The target is an EVE domain-containing protein from Chloroflexota.

Target sequence: MPRNYWMVVTSLENHRITCRNDFSVQGFRESLRKRVERMEVGDRMLFYLSPEQQFPASATVTSTFFIDHTEIWVPRSGQEVYPYRVHIEQVALLKEEEFLDAREIGPRMEYVKKWTPELWPLAFFGDLHLIPKKDFALIEDEMKKAESFK

Starting minibinder sequence: MEHIVSVFGLSVTEEDVEKNPDKVAQIAKERIKKRLGIKLDEKHLKVVVNVFLHALRNELSNEETLELFAFFLNMAFGLDIKLTLEDDNAQ

Predicted complex (target, then binder):
């Protein structure tokens, strides 16, 4: 049973790497260890691309966390290897031309509404967020609609 | 153990911000003006409170919190500044 709904902020480059790695694992930097330790099998993930401001995919967590220092992703800064990881399984995975524009759908999220409209991108600052189930469902339902027009 | 954010010479917890939001915002306003030359008005102070709460609830590092403040200030004032922990500690 899903318990938590996570939003993962990543780059287009790292999203492409995750896709090439069979969309099977997601990694996090050391500072997020305590939050990654809370992840359980059946938790859900929504992916968000910064700075592109797009929603490309959703997934389900299929393992508890593990530590692996094998280099997979490109660090945003410094020499991060994202060693705190979980296994995942894709649910919605859009082609790049199908990515949802967060500028259009983001303002409908409960998670975003506490910010003034011109500053809405501040809501997504940080690599890992816990979002309301309602917001997750809103975005994933729109992704599934976009996916069906392939 | 409660998360602490330390930026602009100001150290706060979520409880500090929730119990004394106007005090926290006013100190931050004074420090940002002194260190950066940026004058915040009343609408910006509400955003400052939300920035601190966001950083505390998401357990952002001091460096990440400075990045978030830079993101806010750049958007609000049309700037292109970077705030680093090294520079913040030097002031």

All structures and binding outcomes here are predictions, not measurements, and may be mistaken.

## Variant 1

We begin with L60E and E67W, which come out far behind the starting design, our first parent, in the prediction. The binder's loop residue Leu60 and helix 4 residue Glu67 both pack against target Phe125. The variant has no reliable pose, but a charge replacing leucine beside that ring is one plausible cost.

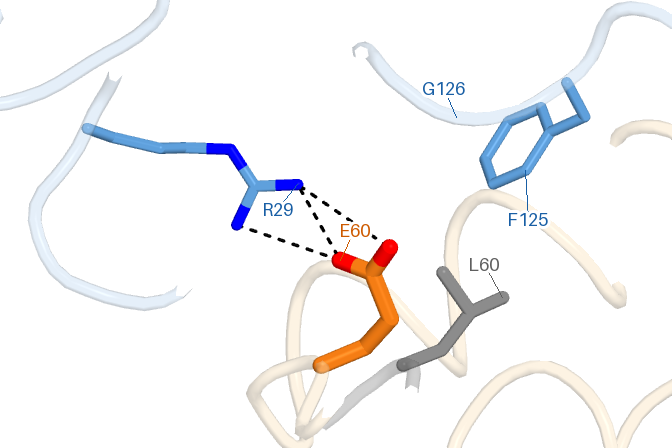
L60E near target Arg29 and Phe125, with the old side chain gray, the new one orange and target residues blue. These views use one predicted model apiece and draw its polar contacts as dashes; the description keeps to bonds found in a majority of the models.

## Variant 2

E64Y with F71I, both in helix 4, falls behind in the prediction. In the parent, Glu64 forms a salt bridge with target Arg29, and Phe71 lies against target Pro121, Leu122 and Phe125. Tyrosine cannot pair charges and isoleucine is shorter, but with the pose uncertain we cannot assign blame.

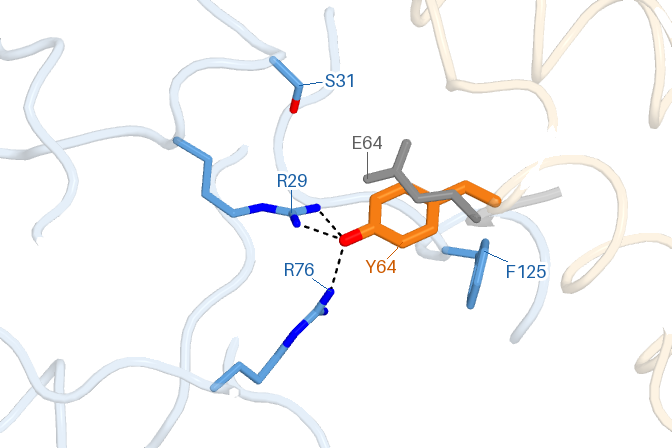
E64Y near target Arg29 and Phe125.

## Variant 3

The prediction puts H54Y with M75S far behind. On helix 3, the parent's His54 touches target Trp115 and Ala123 and hydrogen-bonds to the Phe125 backbone; on helix 4, Met75 covers target Leu119 and Pro121. No dependable pose emerges. Tyrosine may be too long for that bond, and serine too small for that surface.

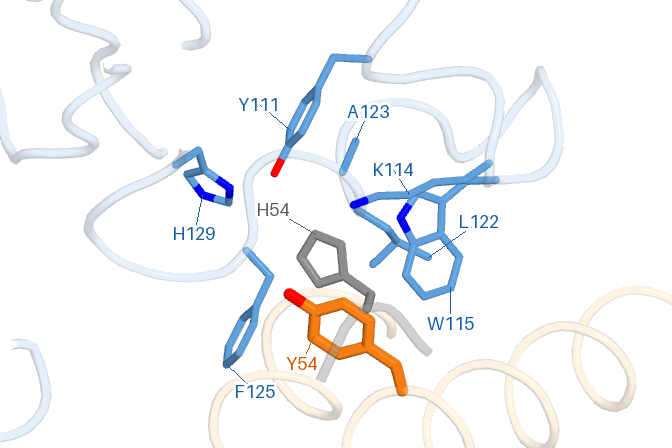
H54Y among target Trp115, Ala123 and Phe125.

## Variant 4

Together, V47A, N58R, L68Q and F71E land far behind in the prediction. The binder's Val47, Leu68 and Phe71 pack on the target's nonpolar Leu119, Pro121, Leu122 and Phe125, while its Asn58 hydrogen-bonds to target Arg35. The new pose is unresolved; lost hydrophobic surface and an arginine facing another arginine could both hurt.

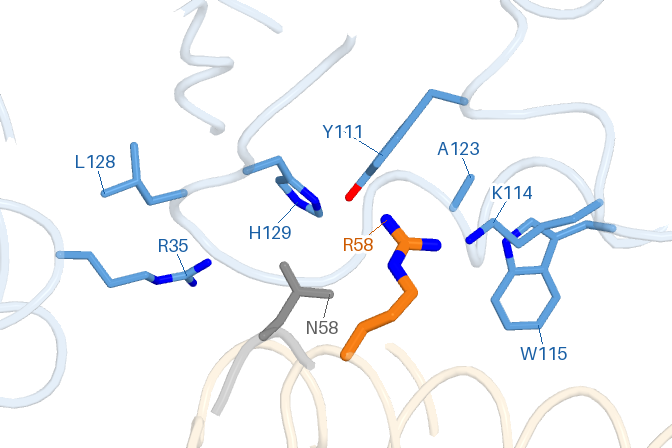
N58R, overlaid on the parent's pose, near target Arg35 and His129.

## Variant 5

I4T, V5I, E18K and F72Y come out ahead in the prediction, and all carry into the new parent. Binder positions 4, 5 and 18 make no lasting target contact. On helix 4, Tyr72 keeps phenylalanine's packing against target Leu119 and Leu122, and binder Met75 now reaches Leu122 too. We cannot credit any single edit from this comparison.

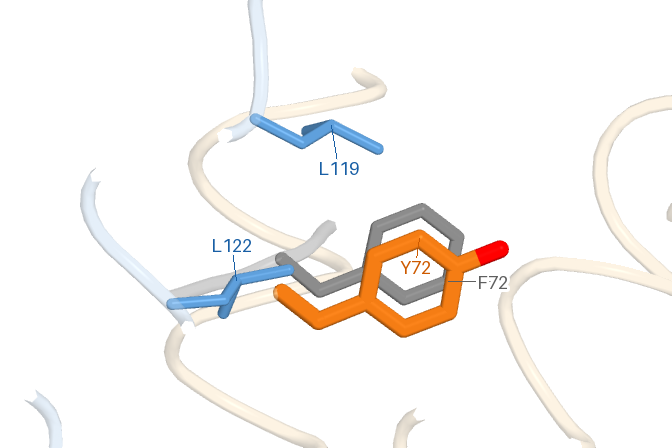
F72Y beside target Leu119 and Leu122.

## Variant 6

Reverting with K18E and Y72F leaves the design behind in the prediction. Binder position 18 stays clear of the target, and either ring at 72 meets target Leu119 and Leu122. At least one of the parent's two residues seems useful, though the contacts do not show why.

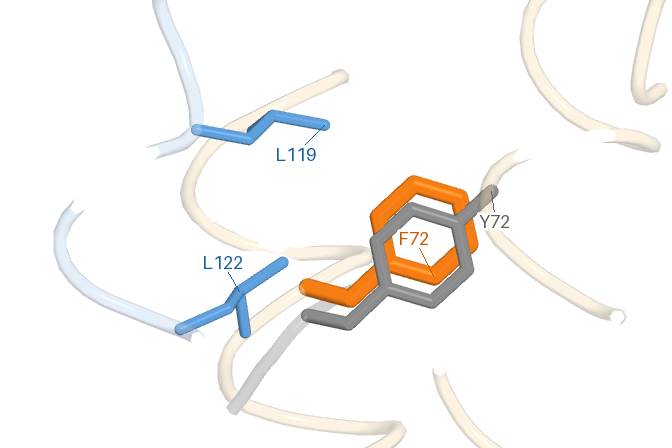
Y72F next to target Leu119 and Leu122.

## Variant 7

N50Y alone comes out far behind in the prediction. The parent's Asn50, on helix 3, rests on target Trp115 and hydrogen-bonds to the Lys114 backbone. Tyrosine keeps the packing but loses the bond, and binder Met75 slips off target Leu122. A large ring apparently cannot replace the small amide.

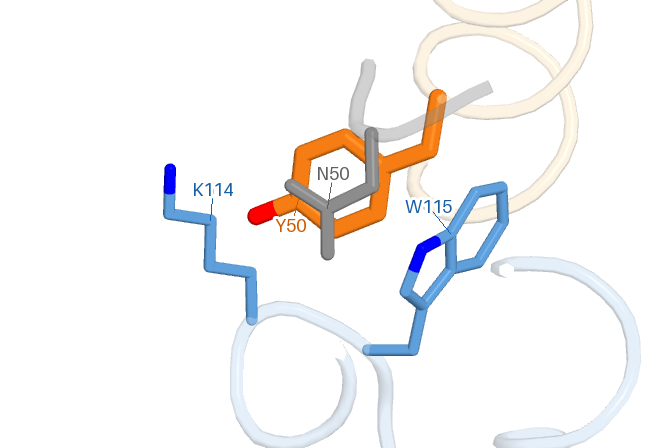
N50Y beside target Lys114 and Trp115.

## Variant 8

With N50I, the prediction again places the variant far behind. Isoleucine also touches target Trp115, but its side chain cannot hydrogen-bond to the Lys114 backbone. Since it is close to asparagine in size, the missing polar group is a likelier shared explanation than bulk.

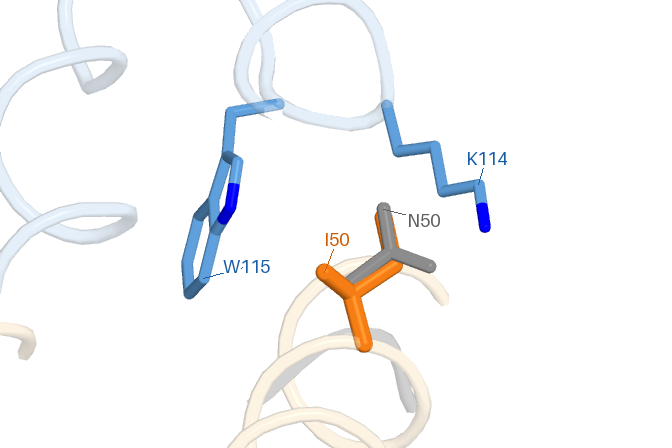
N50I beside target Lys114 and Trp115.

## Variant 9

R57N and E67R move ahead in the prediction, and the parent takes on both. On helix 3, Arg57 sits near the target's equally positive Lys114, whereas neutral Asn57 makes no persistent contact. Binder position 67 only grazes target Phe125, before and after. Relief of repulsion is a reasonable guess, though neither edit is tested alone.

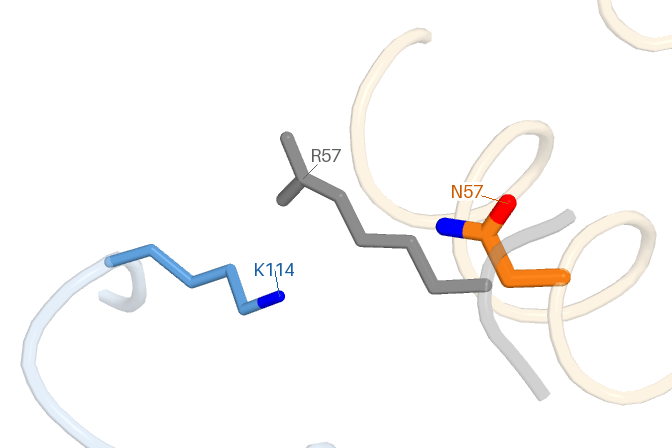
R57N near target Lys114.

## Variant 10

Combining K43E, N50T, N58A and Y72F puts the variant far behind in the prediction. The parent's Lys43, on helix 3, has no stable target contact, but its Asn50 packs on Trp115, Asn58 bonds to Arg35, and Tyr72 meets Leu119 and Leu122. No trustworthy pose results. Alanine cannot keep the side-chain bond, one of several possible costs.

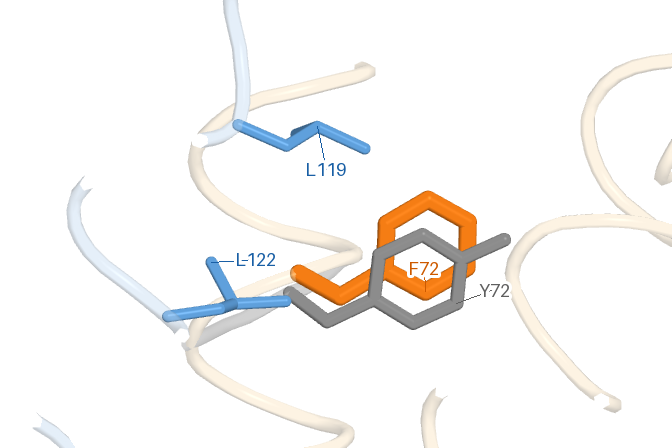
Y72F by target Leu119 and Leu122.

## Variant 11

D16F, N50S, H54Y and E64D also finish far behind in the prediction. Binder Asp16, on helix 1, is away from the interface. The other edits alter residues touching target Trp115, the Phe125 backbone and Arg29. Shortening two side chains while enlarging His54 may spoil the fit, but the pose is too uncertain to tell.

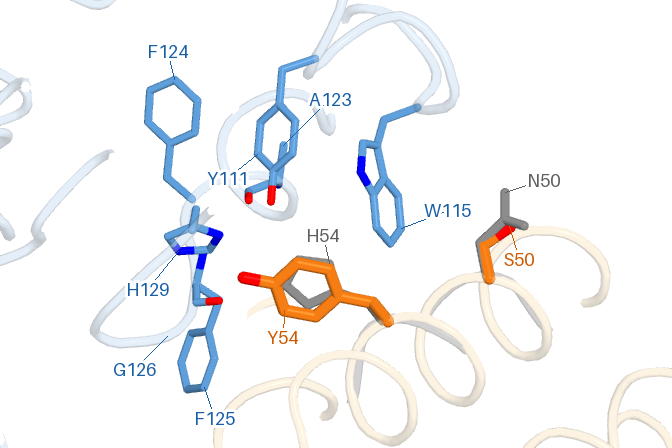
H54Y and N50S, overlaid on the parent's pose, near target Trp115, Ala123 and Phe125.

## Variant 12

F71K comes out ahead in the prediction and joins the parent. Lysine gives up phenylalanine's contact with target Pro121 but still packs on Leu122 and Phe125, and binder Leu68 gains Leu122. Lysine's carbon chain can lie along a nonpolar surface with its charge in water, which may suit this spot.

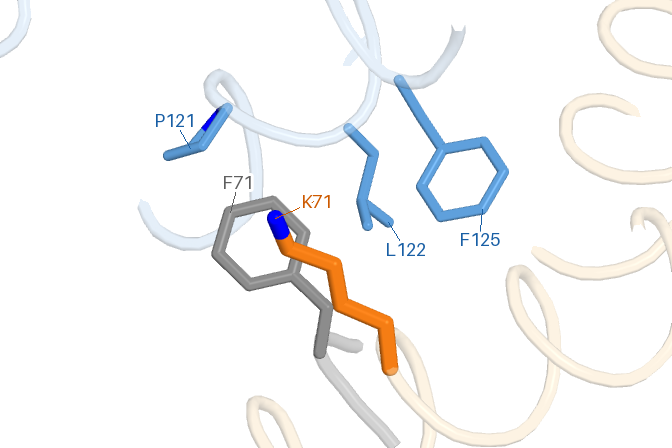
F71K beside target Pro121, Leu122 and Phe125.

## Variant 13

The pair N50A and H54Y trails far behind in the prediction. The parent's Asn50 and His54 both touch target Trp115 and bond to the target backbone, at Lys114 and Phe125 respectively. Without a credible new pose, we can only infer that disturbing these polar anchors is costly.

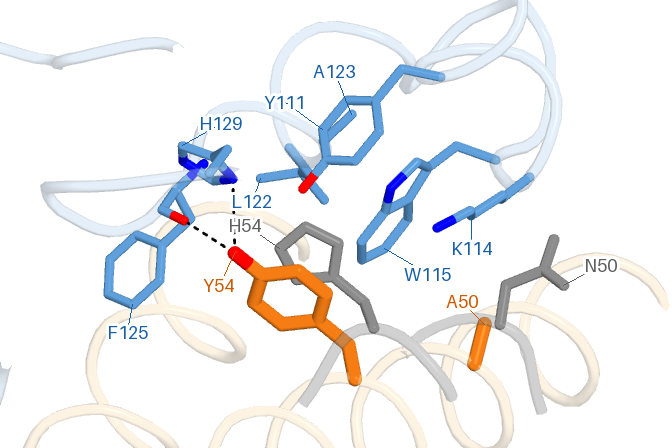
H54Y and N50A near target Lys114, Trp115 and Phe125.

## Variant 14

K71L comes out about level in the prediction, so the parent keeps lysine. Leucine holds target Leu122 but loses Phe125, which binder Arg67 now packs against. The positive charge at 71 therefore seems dispensable, and a neighbor may make up for lost packing.

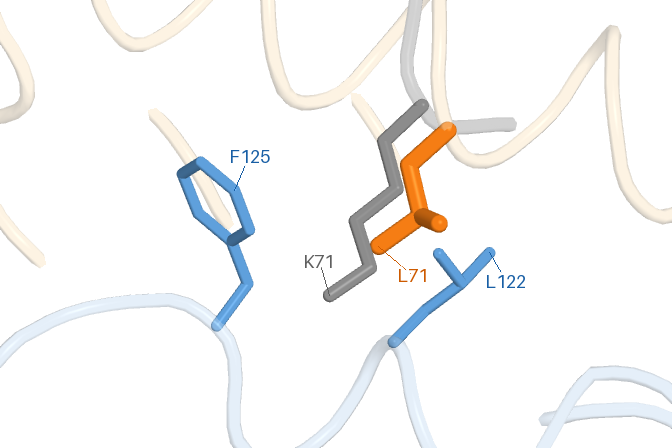
K71L beside target Leu122 and Phe125.

## Variant 15

R67Y with L68Q drops far behind in the prediction. Binder Tyr67 packs on target Phe125, which arginine only brushes. Gln68 keeps Phe125 but trades leucine's packing on target Leu122 for a hydrogen bond to its backbone. The new contacts may not repay the cost of placing a polar amide in a hydrophobic patch.

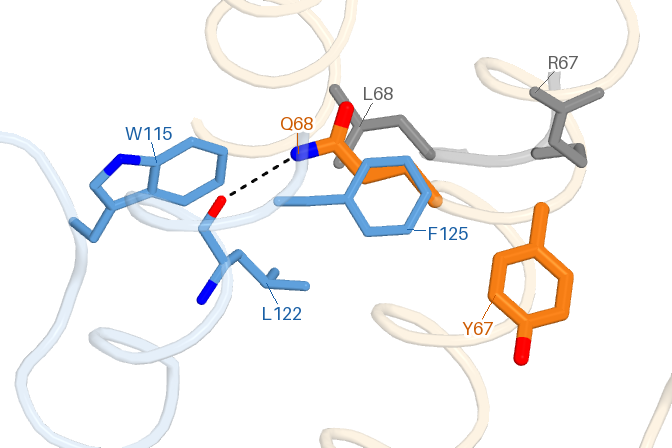
L68Q and R67Y near target Leu122 and Phe125.

## Variant 16

The prediction places N58H and E64H ahead, and both enter the parent. Binder His58 replaces a hydrogen bond to target Arg35 with packing on Arg35 and His129. His64 loses the salt bridge to target Arg29, only skimming it and Phe125.

Elsewhere on the binder, the Asn57 backbone now bonds to Arg35, Glu59 pairs with target Lys34, and Arg67 packs on Phe125, while Leu68 loses Leu122. The gain may come from this wider adjustment, and the credit cannot be split between the edits.

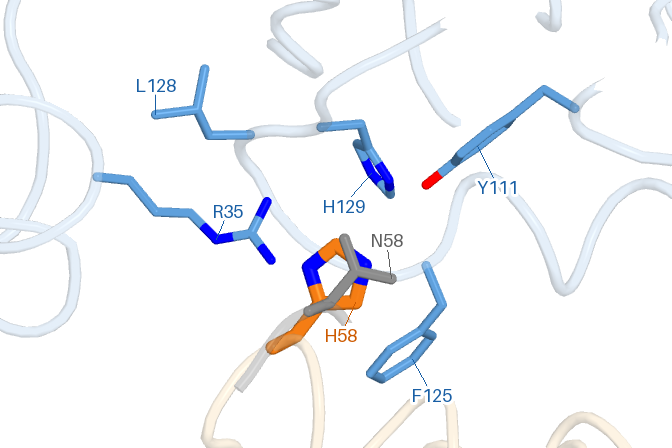
N58H near target Arg35 and His129.

## Variant 17

H58L and L68F end up far behind in the prediction. The parent's His58 lies against target Arg35 and His129, and its Leu68 against Phe125. The variant cannot be placed with confidence. Leucine may suit those polar neighbors poorly, or phenylalanine may crowd Phe125.

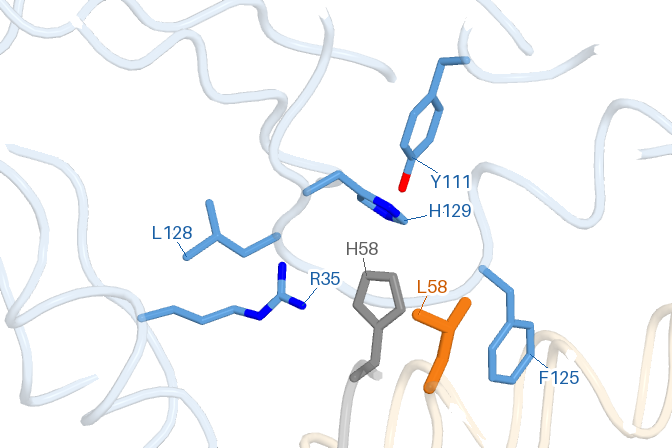
H58L, overlaid on the parent's pose, near target Arg35 and His129.

## Variant 18

Y72F on its own comes out far behind in the prediction. Phenylalanine keeps target Leu119 but loses Leu122, and the pose shifts. The binder also loses Asn57's bond to Arg35, Glu59's salt bridge to Lys34, and Lys71's packing on Leu122. This isolates the tyrosine hydroxyl as important in this parent, although no hydrogen bond to the target explains its role.

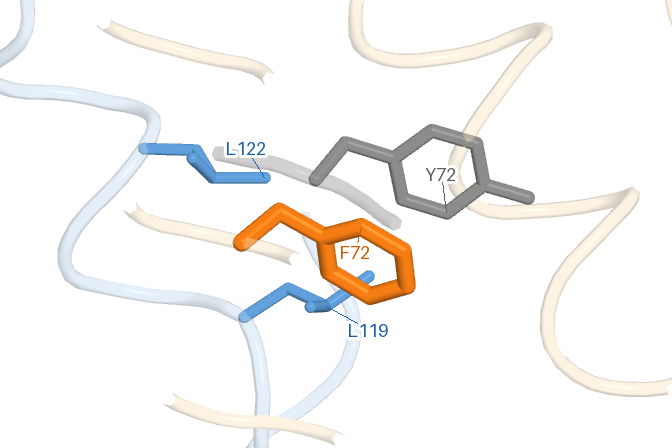
Y72F alongside target Leu119 and Leu122.

## What the target wants

The best design is variant 16, which carries I4T, V5I, E18K, R57N, N58H, E64H, E67R, F71K and F72Y. It comes out far ahead of the start in the prediction, with a confidently modelled interface.

Final sequence: MEHTISVFGLSVTEEDVKKNPDKVAQIAKERIKKRLGIKLDEKHLKVVVNVFLHALNHELSNEHTLRLFAKYLNMAFGLDIKLTLEDDNAQ

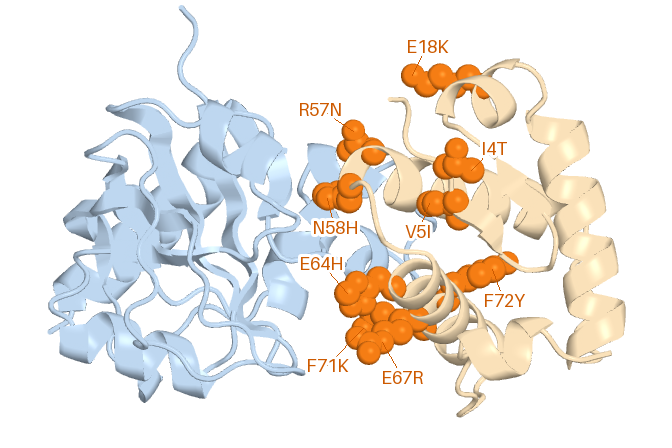
The final complex, with the target pale blue, the binder pale orange and side chains that differ from the start as orange spheres.

On binder helix 3, the predictions favor small polar anchors around target Trp115: Asn50 and His54, which reach the target backbone, supported by nonpolar Val51. The evidence is most direct for Asn50, since His54 changes only alongside other edits. Nearby, they favor neutral Asn57, a polar ring at 58 against target Arg35 and His129, and acidic Glu59 facing Lys34.

Over the target's Leu119, Pro121, Leu122 and Phe125, they favor hydrophobic cover from binder Val47, Leu60, Leu68 and Met75, with tyrosine at 72. Arg67 adds packing, position 71 accepts lysine or leucine, and the salt bridge from position 64 appears optional.

The predictions argue against replacing Asn50 or removing Tyr72's hydroxyl. More tentatively, because the edits come in groups, they discourage tyrosine at 54, polar residues at 60, 68 and 75, and positive charges facing target Lys114 or Arg35.